# Side-chain replacements in a minibinder against a D-alanine carrier protein

A methionine, set in a helix just after an aspartate and a serine, was the most distinctive residue of the site studied on D-alanine--poly(phosphoribitol) ligase subunit 2 from Halodesulfovibrio. Nothing here was measured, and every structure and outcome was computed.

Target sequence: MFLVEEYRCNTVYYKTFNNVDGIIVNLNERIKKLVEELTFKKVSIDEPLYTSNLIDSMGTVDLALMLEDEFNIKIGTEDIIEPNFDSIEKLSNYVTTRIS

Starting binder, 82 residues: SERKRRYAELKRRVLRLLSSGKLSPSKKKWLIKHIKDEAKEYGLDIDDDVDVDEIEDEDVLDERFRTAVDIFLDYLDELENQ

This is the structural model for those sequences.
Amino acid sequence: MFLVEEYRCNTVYYKTFNNVDGIIVNLNERIKKLVEELTFKKVSIDEPLYTSNLIDSMGTVDLALMLEDEFNIKIGTEDIIEPNFDSIEKLSNYVTTRIS
Amino acid sequence: SERKRRYAELKRRVLRLLSSGKLSPSKKKWLIKHIKDEAKEYGLDIDDDVDVDEIEDEDVLDERFRTAVDIFLDYLDELENQ
Repeated sequence: MFLVEEYRCNTVYYKTFNNVDGIIVNLNERIKKLVEELTFKKVSIDEPLYTSNLIDSMGTVDLALMLEDEFNIKIGTEDIIEPNFDSIEKLSNYVTTRIS
Repeated sequence: SERKRRYAELKRRVLRLLSSGKLSPSKKKWLIKHIKDEAKEYGLDIDDDVDVDEIEDEDVLDERFRTAVDIFLDYLDELENQ
């Protein structure tokens, strides 16, 4: 199976720096780095996190705090749910909605 | 063993959450409830008959949070050393 980038438009860049469209760090790569720091394992962007037991419920709160710091956002506990948190890809989509 | 590794991982996660210093009241309530649930899996009942969602005083919540965490960490340390 080979999924090329034509399926996802939201894997592009995000406005986490002063330059909107200039030098954009891949959101997936930034979040992947945080997840790998948390788990001490290499993790693919579509790999399940919570449902595969790679992280537990306390780990998801820890990850939320890491995301709040990295992206200067606030994450309520109501948003710490499987559709938002169960993969790096889902986390990227969620963070996209939270950055103003 | 696998159980010792599990205890060490839980300790690491809890200690990291404590050191962050950034837990909101809602995250503290969430963590207290989950710590209680995790402790039951190991046979430790951190039951105080108080619904953490009803705690409105942040200082009371902070004390309850630190107490639950300290009890859980002490218990995990005992299990790790068995």

Initially, binder I35, E38 and F72 lay against that methionine, target M58. Arginines on the binder's first helix paired with target D56 and D62, while its second helix covered target S57, V61 and L65. Each mutant was made from and compared with the working design, the best found so far, and its replacements were kept only if they improved on it. All replacements were in the binder.

## R16->Y + K27->V + I35->F

With R16->Y + K27->V + I35->F, the binder was predicted to hold the target far less firmly. No reliable complex emerged. R16 had formed a salt bridge with target D62, and K27 one with target E68, plus a hydrogen bond to the backbone of target I75. Neither new residue was charged, and phenylalanine added bulk beside target M58.

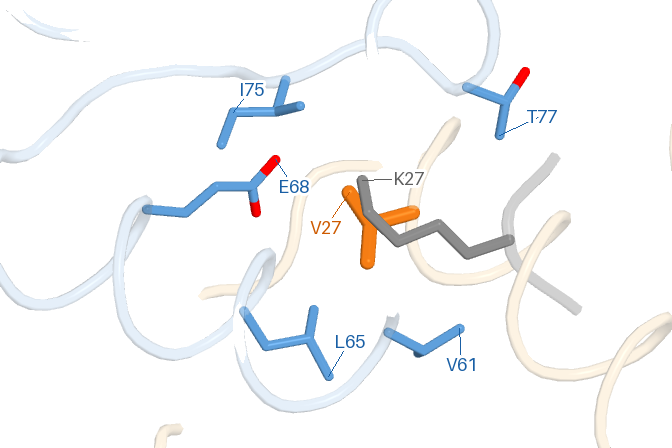
K27->V near target L65, E68 and I75, with the old side chain gray, the new one orange and target residues blue. Only one of the repeated predictions is pictured each time, with dashes for its possible hydrogen bonds; the text follows the consensus of the predictions, so the two can differ.

## R6->Q + K27->Y + E38->K

Following R6->Q + K27->Y + E38->K, the target was expected to be bound far worse than by the working design. The binding mode was uncertain. Losing the charges that paired R6 with target D56 and K27 with target E68 may have outweighed any relief from removing E38's negative charge near that aspartate.

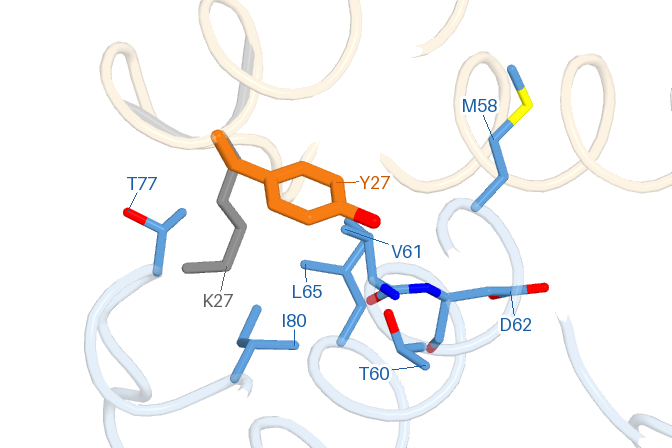
K27->Y laid onto the earlier pose, near target V61, L65 and T77.

## R6->T + L17->N + L23->V

Predicted binding after R6->T + L17->N + L23->V was far worse than that of the working design, with no dependable pose. Besides losing R6's charge, the mutant put a polar amide where L17 had covered target V61 and D62, and shortened the loop residue resting on target L65.

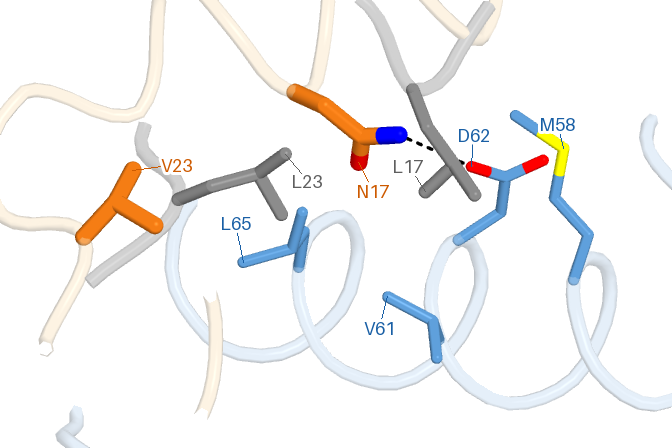
L17->N and L23->V beside target V61, D62 and L65.

## R13->K + K22->M + L31->I

With R13->K + K22->M + L31->I, the modelled hold on the target was far weaker, and the binder could not be placed reliably. Lysine kept the charge with which R13 met target D56, but offered fewer hydrogen-bonding groups. Methionine could not replace K22's salt bridge to target D69, and isoleucine altered the shape facing target V61.

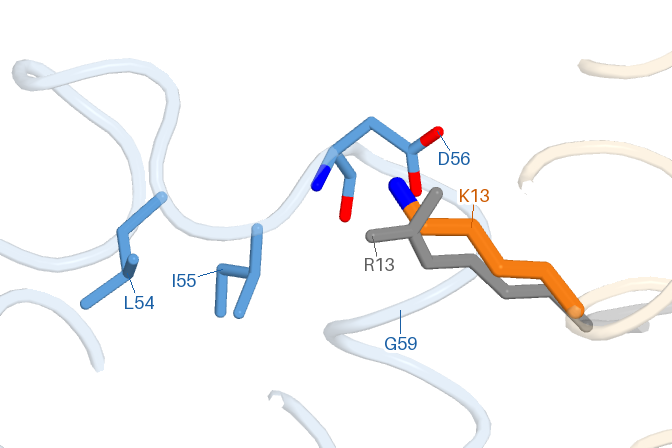
R13->K laid onto the earlier pose, near target D56 and G59.

## V14->A + W30->F + E41->K

Following V14->A + W30->F + E41->K, the target was predicted to be bound better, and this mutant became the working design. F30 kept tryptophan's contacts with target V61 and T77 but left target S57, which gained a hydrogen bond from binder H34. Binder L10 and L31 reached target M58, although L17 left target V61 and E38 left the methionine. A14 still only grazed the target and K41 had no lasting contact. The smaller ring may have allowed repacking, but its effect was not isolated.

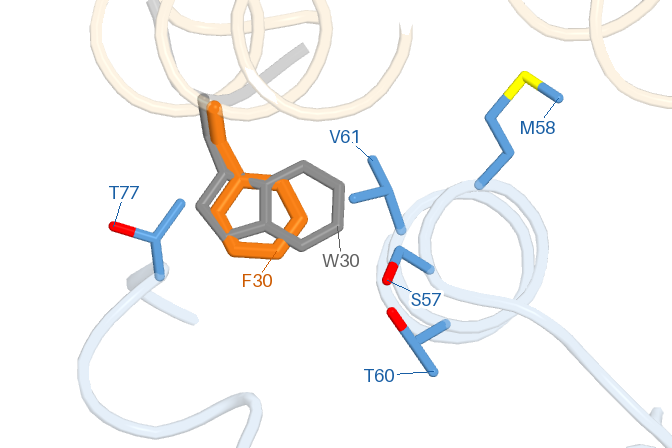
W30->F beside target S57, V61 and T77.

## R5->H + R13->Q + K27->Q

Computed binding after R5->H + R13->Q + K27->Q was far worse than that of the working design, and no convincing complex formed. Histidine removed a positive charge near target K41, but the glutamines, although able to form hydrogen bonds, could not sustain salt bridges to target D56 and E68.

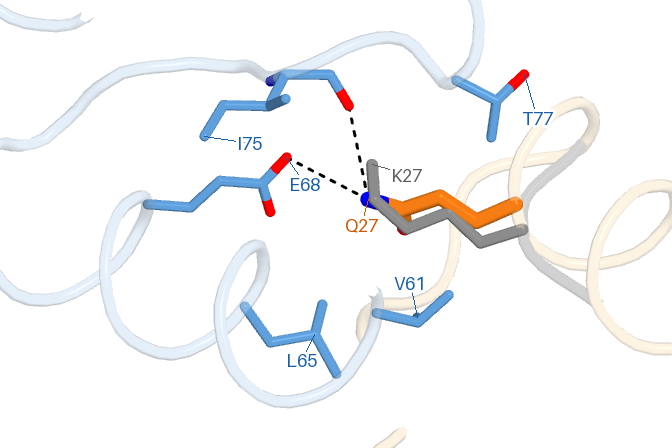
K27->Q near target E68, I75 and T77.

## L10->Q + R16->H + L31->V

With L10->Q + R16->H + L31->V, the binder was predicted to hold the target less firmly. Q10 and V31 both lost target M58, the glutamine hydrogen-bonding to target D56 instead. H16 reduced the salt bridge with target D62 to a hydrogen bond and left target M66, while binder R6 lost its salt bridge. New packing by binder A14 and L17 apparently did not compensate.

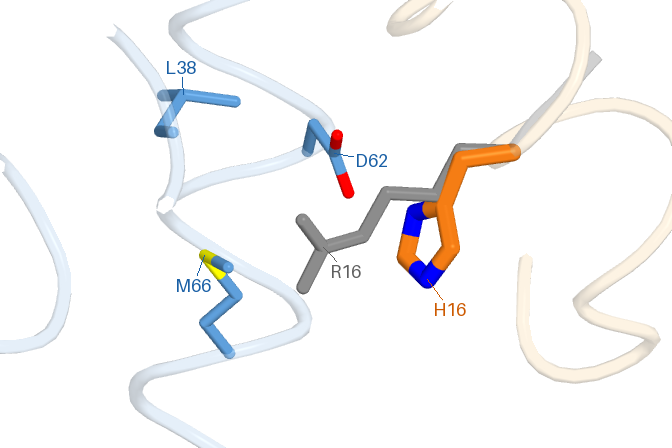
R16->H near target L38, D62 and M66.

## R6->Q + K27->E + F72->D

Following R6->Q + K27->E + F72->D, the target was expected to be bound far worse, and the pose was unresolved. R6's charge was gone, an acid replaced the partner of target E68, and another replaced the third-helix ring against target M58. Both acids were probably ill suited to these surroundings.

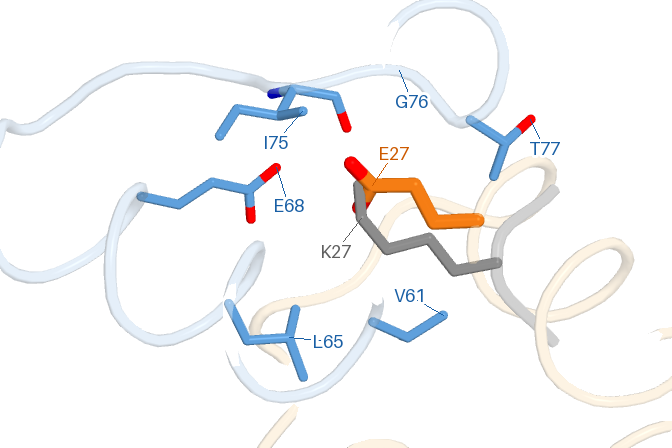
K27->E laid onto the earlier pose, near target E68 and I75.

## H34->Q + D37->K + D47->Q

Predicted binding after H34->Q + D37->K + D47->Q was far better than that of the working design, which this mutant replaced. Q34 lay against target S57 without histidine's hydrogen bond, and K37 reached the same serine, which D37 had not. Loop position 47 stayed clear of the target. Binder R13 settled against target D56 and M58, and L10 against that aspartate, while binder R6, R12 and R16 gave up contacts. Shedding negative charge may have suited this acidic site, though no single replacement could be credited.

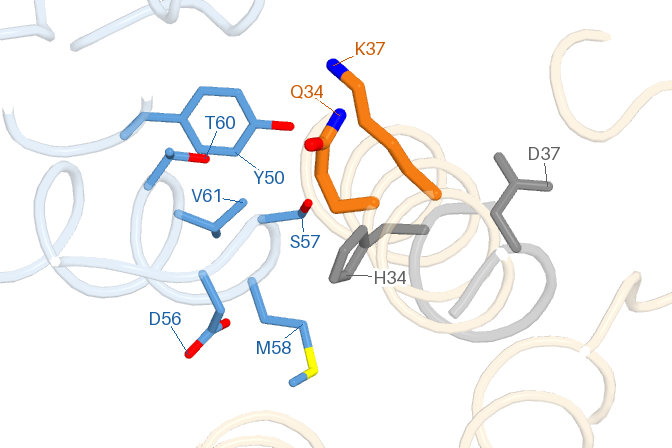
H34->Q and D37->K near target Y50, D56 and S57.

## E9->A + A14->E + L31->R

With E9->A + A14->E + L31->R, the modelled binder held the target far less firmly. It adopted a different pose, with E14 hydrogen-bonded to target Y50, A9 brushing target T77 and R31 making no stable contact. A14 and L31 had both touched target M58, so charges there probably disrupted nonpolar packing, whatever was gained by removing E9 from beside target D56.

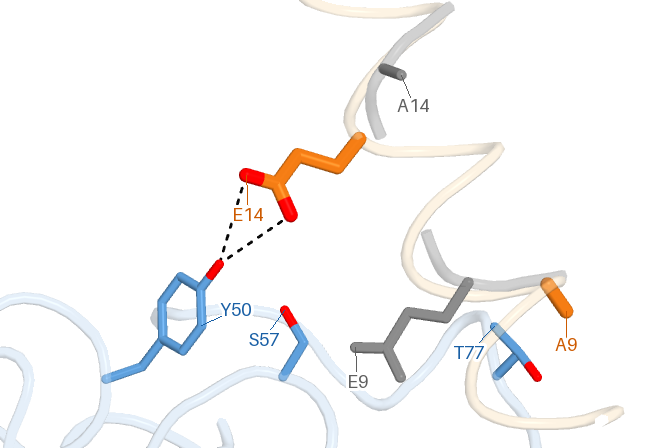
A14->E and E9->A near target Y50, S57 and T77, with the old binder laid onto the new pose.

## R12->Q + R13->Q + K27->S

Following R12->Q + R13->Q + K27->S, the target was predicted to be bound far worse, with no trustworthy pose. R12 had only skimmed target F40, but R13 had paired with target D56 and D62 and hydrogen-bonded to the backbone of target L38. Glutamine lacked that charge, and serine lacked K27's charge and reach.

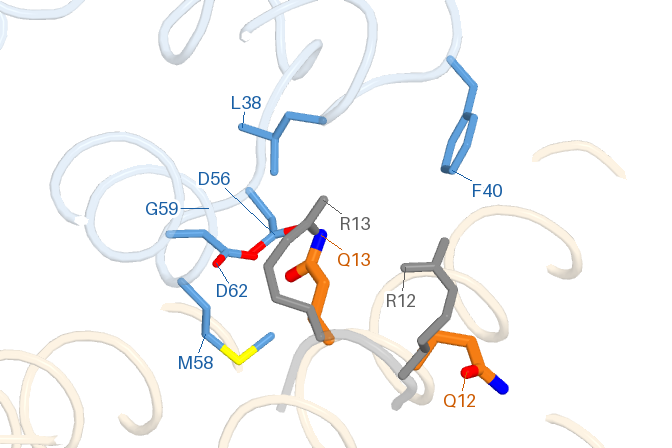
R13->Q and R12->Q laid onto the earlier pose, near target L38, F40, D56 and D62.

## L10->V + E38->T + K41->Y

Expected binding after L10->V + E38->T + K41->Y was far worse than that of the working design, and the arrangement was uncertain. L10 had rested on target D56 and M58, and E38 had hydrogen-bonded to the side chain and backbone of target S57. Shorter, β-branched residues probably fell short of these partners and suited helices less well. K41 had been peripheral.

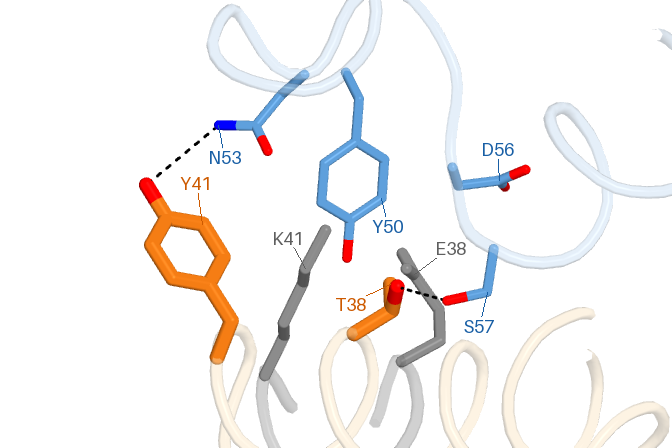
E38->T and K41->Y near target Y50, N53, D56 and S57.

## R16->E + K22->D + K27->R

With R16->E + K22->D + K27->R, the predicted hold was far weaker, and no clear pose emerged. Glutamate would be expected to repel target D62, R16's former partner, and aspartate added negative charge to a loop that only brushed target L65. Arginine preserved K27's charge, but its own effect could not be separated.

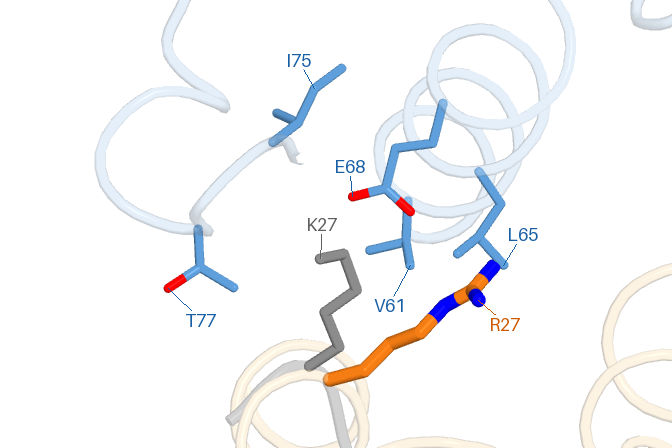
K27->R laid onto the earlier pose, near target L65, E68 and I75.

## L31->H + K37->R + E38->R

Following L31->H + K37->R + E38->R, the target was expected to be bound far worse, without a credible complex. Histidine put a polar ring where L31 had met target M58 and V61. The arginines may have crowded target S57, and neither could accept hydrogen bonds as E38 could, suggesting that positive charge alone was insufficient.

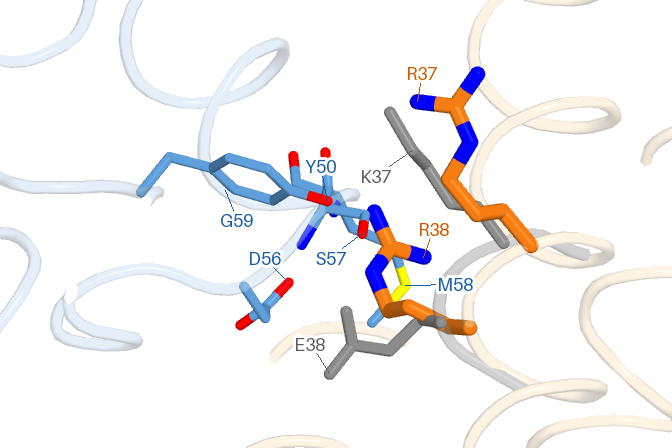
E38->R and K37->R laid onto the earlier pose, near target Y50, D56 and S57.

## L23->F + F30->H + I35->L

Computed binding after L23->F + F30->H + I35->L was far worse than that of the working design, and placement was unreliable. Histidine was more polar than the ring that had covered target V61, T77 and I80. The other replacements stayed hydrophobic but changed the shapes presented to target L65 and M58.

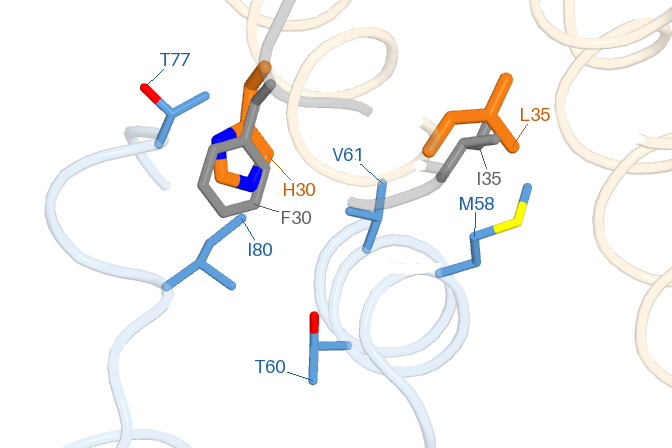
F30->H and I35->L near target M58, V61, T77 and I80.

## K27->R + F30->R + K37->S

With K27->R + F30->R + K37->S, the binder was predicted to hold the target far less firmly. No pose was well supported. R30 brought charge to F30's largely nonpolar patch, R27 was bulkier than the lysine beside target E68, and serine was probably too short to reach target S57.

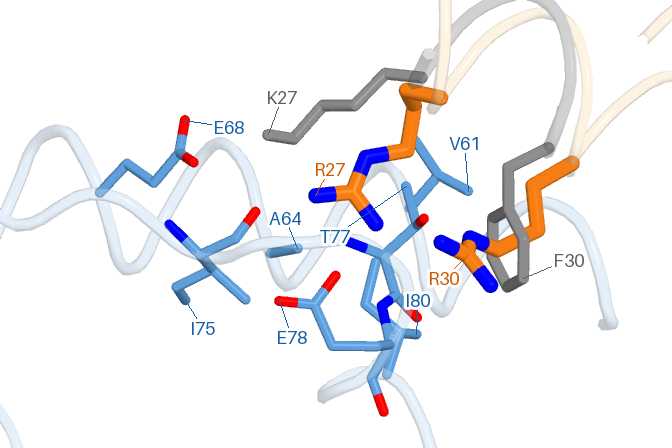
K27->R and F30->R laid onto the earlier pose, near target V61, E68, T77 and I80.

## E38->I + Y75->F + E80->L

Following E38->I + Y75->F + E80->L, the target was predicted to be bound far worse. I38 touched target M58 but lost glutamate's hydrogen bonds to target S57. Although binder Q34 gained one, K37 left that serine, F30 left target I80, and R13 lost its salt bridge to target D62. Binder positions 75 and 80 had no lasting target contact before or after, which pointed tentatively to position 38.

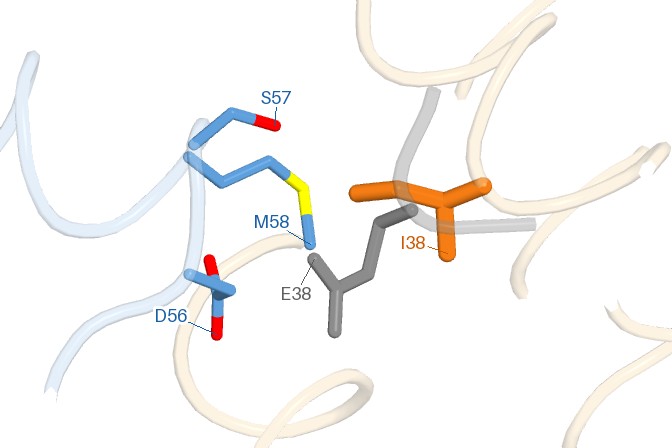
E38->I beside target D56, S57 and M58.

## F30->W + Q34->H + K37->D

Predicted binding after F30->W + Q34->H + K37->D, all reversions to starting residues, was far worse than that of the working design. W30 extended its contacts to target S57 and T60, but H34 only grazed that serine and D37 lost it. Binder R13 no longer packed against target D56. Broader contact by the ring evidently did not ensure a better interface.

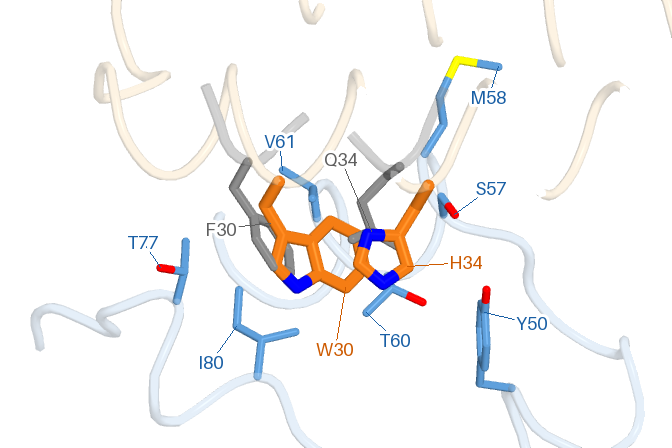
F30->W and Q34->H near target Y50, S57, T60 and V61.

## F30->Y + E38->Q + K41->E

With F30->Y + E38->Q + K41->E, the modelled binder held the target far less firmly. Y30 lost target I80, Q38 lost the hydrogen bonds to target S57, and E41 had no stable contact. Binder R13 lost packing against target D56, M58 and D62, despite gains by binder R12, R16 and Q34. Even these similar side chains at positions 30 and 38 seemed unable to preserve the fit.

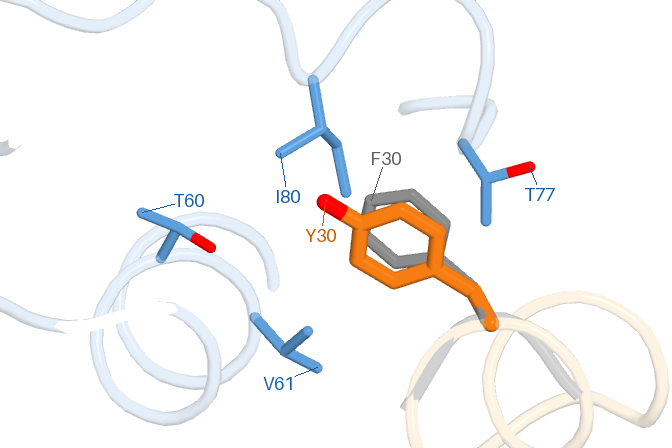
F30->Y near target T60, V61, T77 and I80.

## The final design

The best design carried V14->A + W30->F + E41->K and H34->Q + D37->K + D47->Q. Its interface was modelled with confidence, and it was predicted to bind far better than the starting binder.

Final sequence: SERKRRYAELKRRALRLLSSGKLSPSKKKFLIKQIKKEAKKYGLDIQDDVDVDEIEDEDVLDERFRTAVDIFLDYLDELENQ

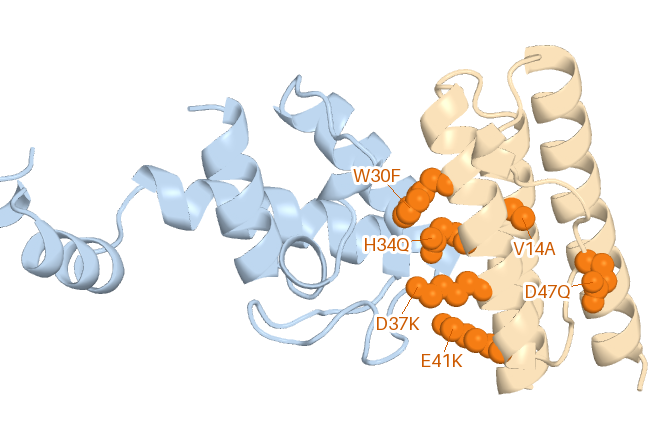
The final complex, with the target pale blue, the binder pale orange and side chains that differ from the start as orange spheres.

## What the predictions favored

Because replacements were always combined, these preferences remained inferences. The predictions favored nonpolar binder residues around target M58 (L10, A14, L17, L31 and I35), L23 against target L65, and phenylalanine at position 30 over target V61, T77 and I80.

Around this core, they favored long, positive side chains: binder R13 between target D56 and D62, R16 at target D62, and K27 at target E68 and the I75 backbone. Target S57 was best served by binder Q34, K37 and a hydrogen-bonding E38, despite that glutamate's proximity to target D56.

The changes to avoid were polar or charged residues in the nonpolar core, acids facing the target's acids in place of these salt bridges, and replacement of binder R13, K27 or E38, since every mutant altering one of them was predicted to bind far worse, even when the new side chain was similar.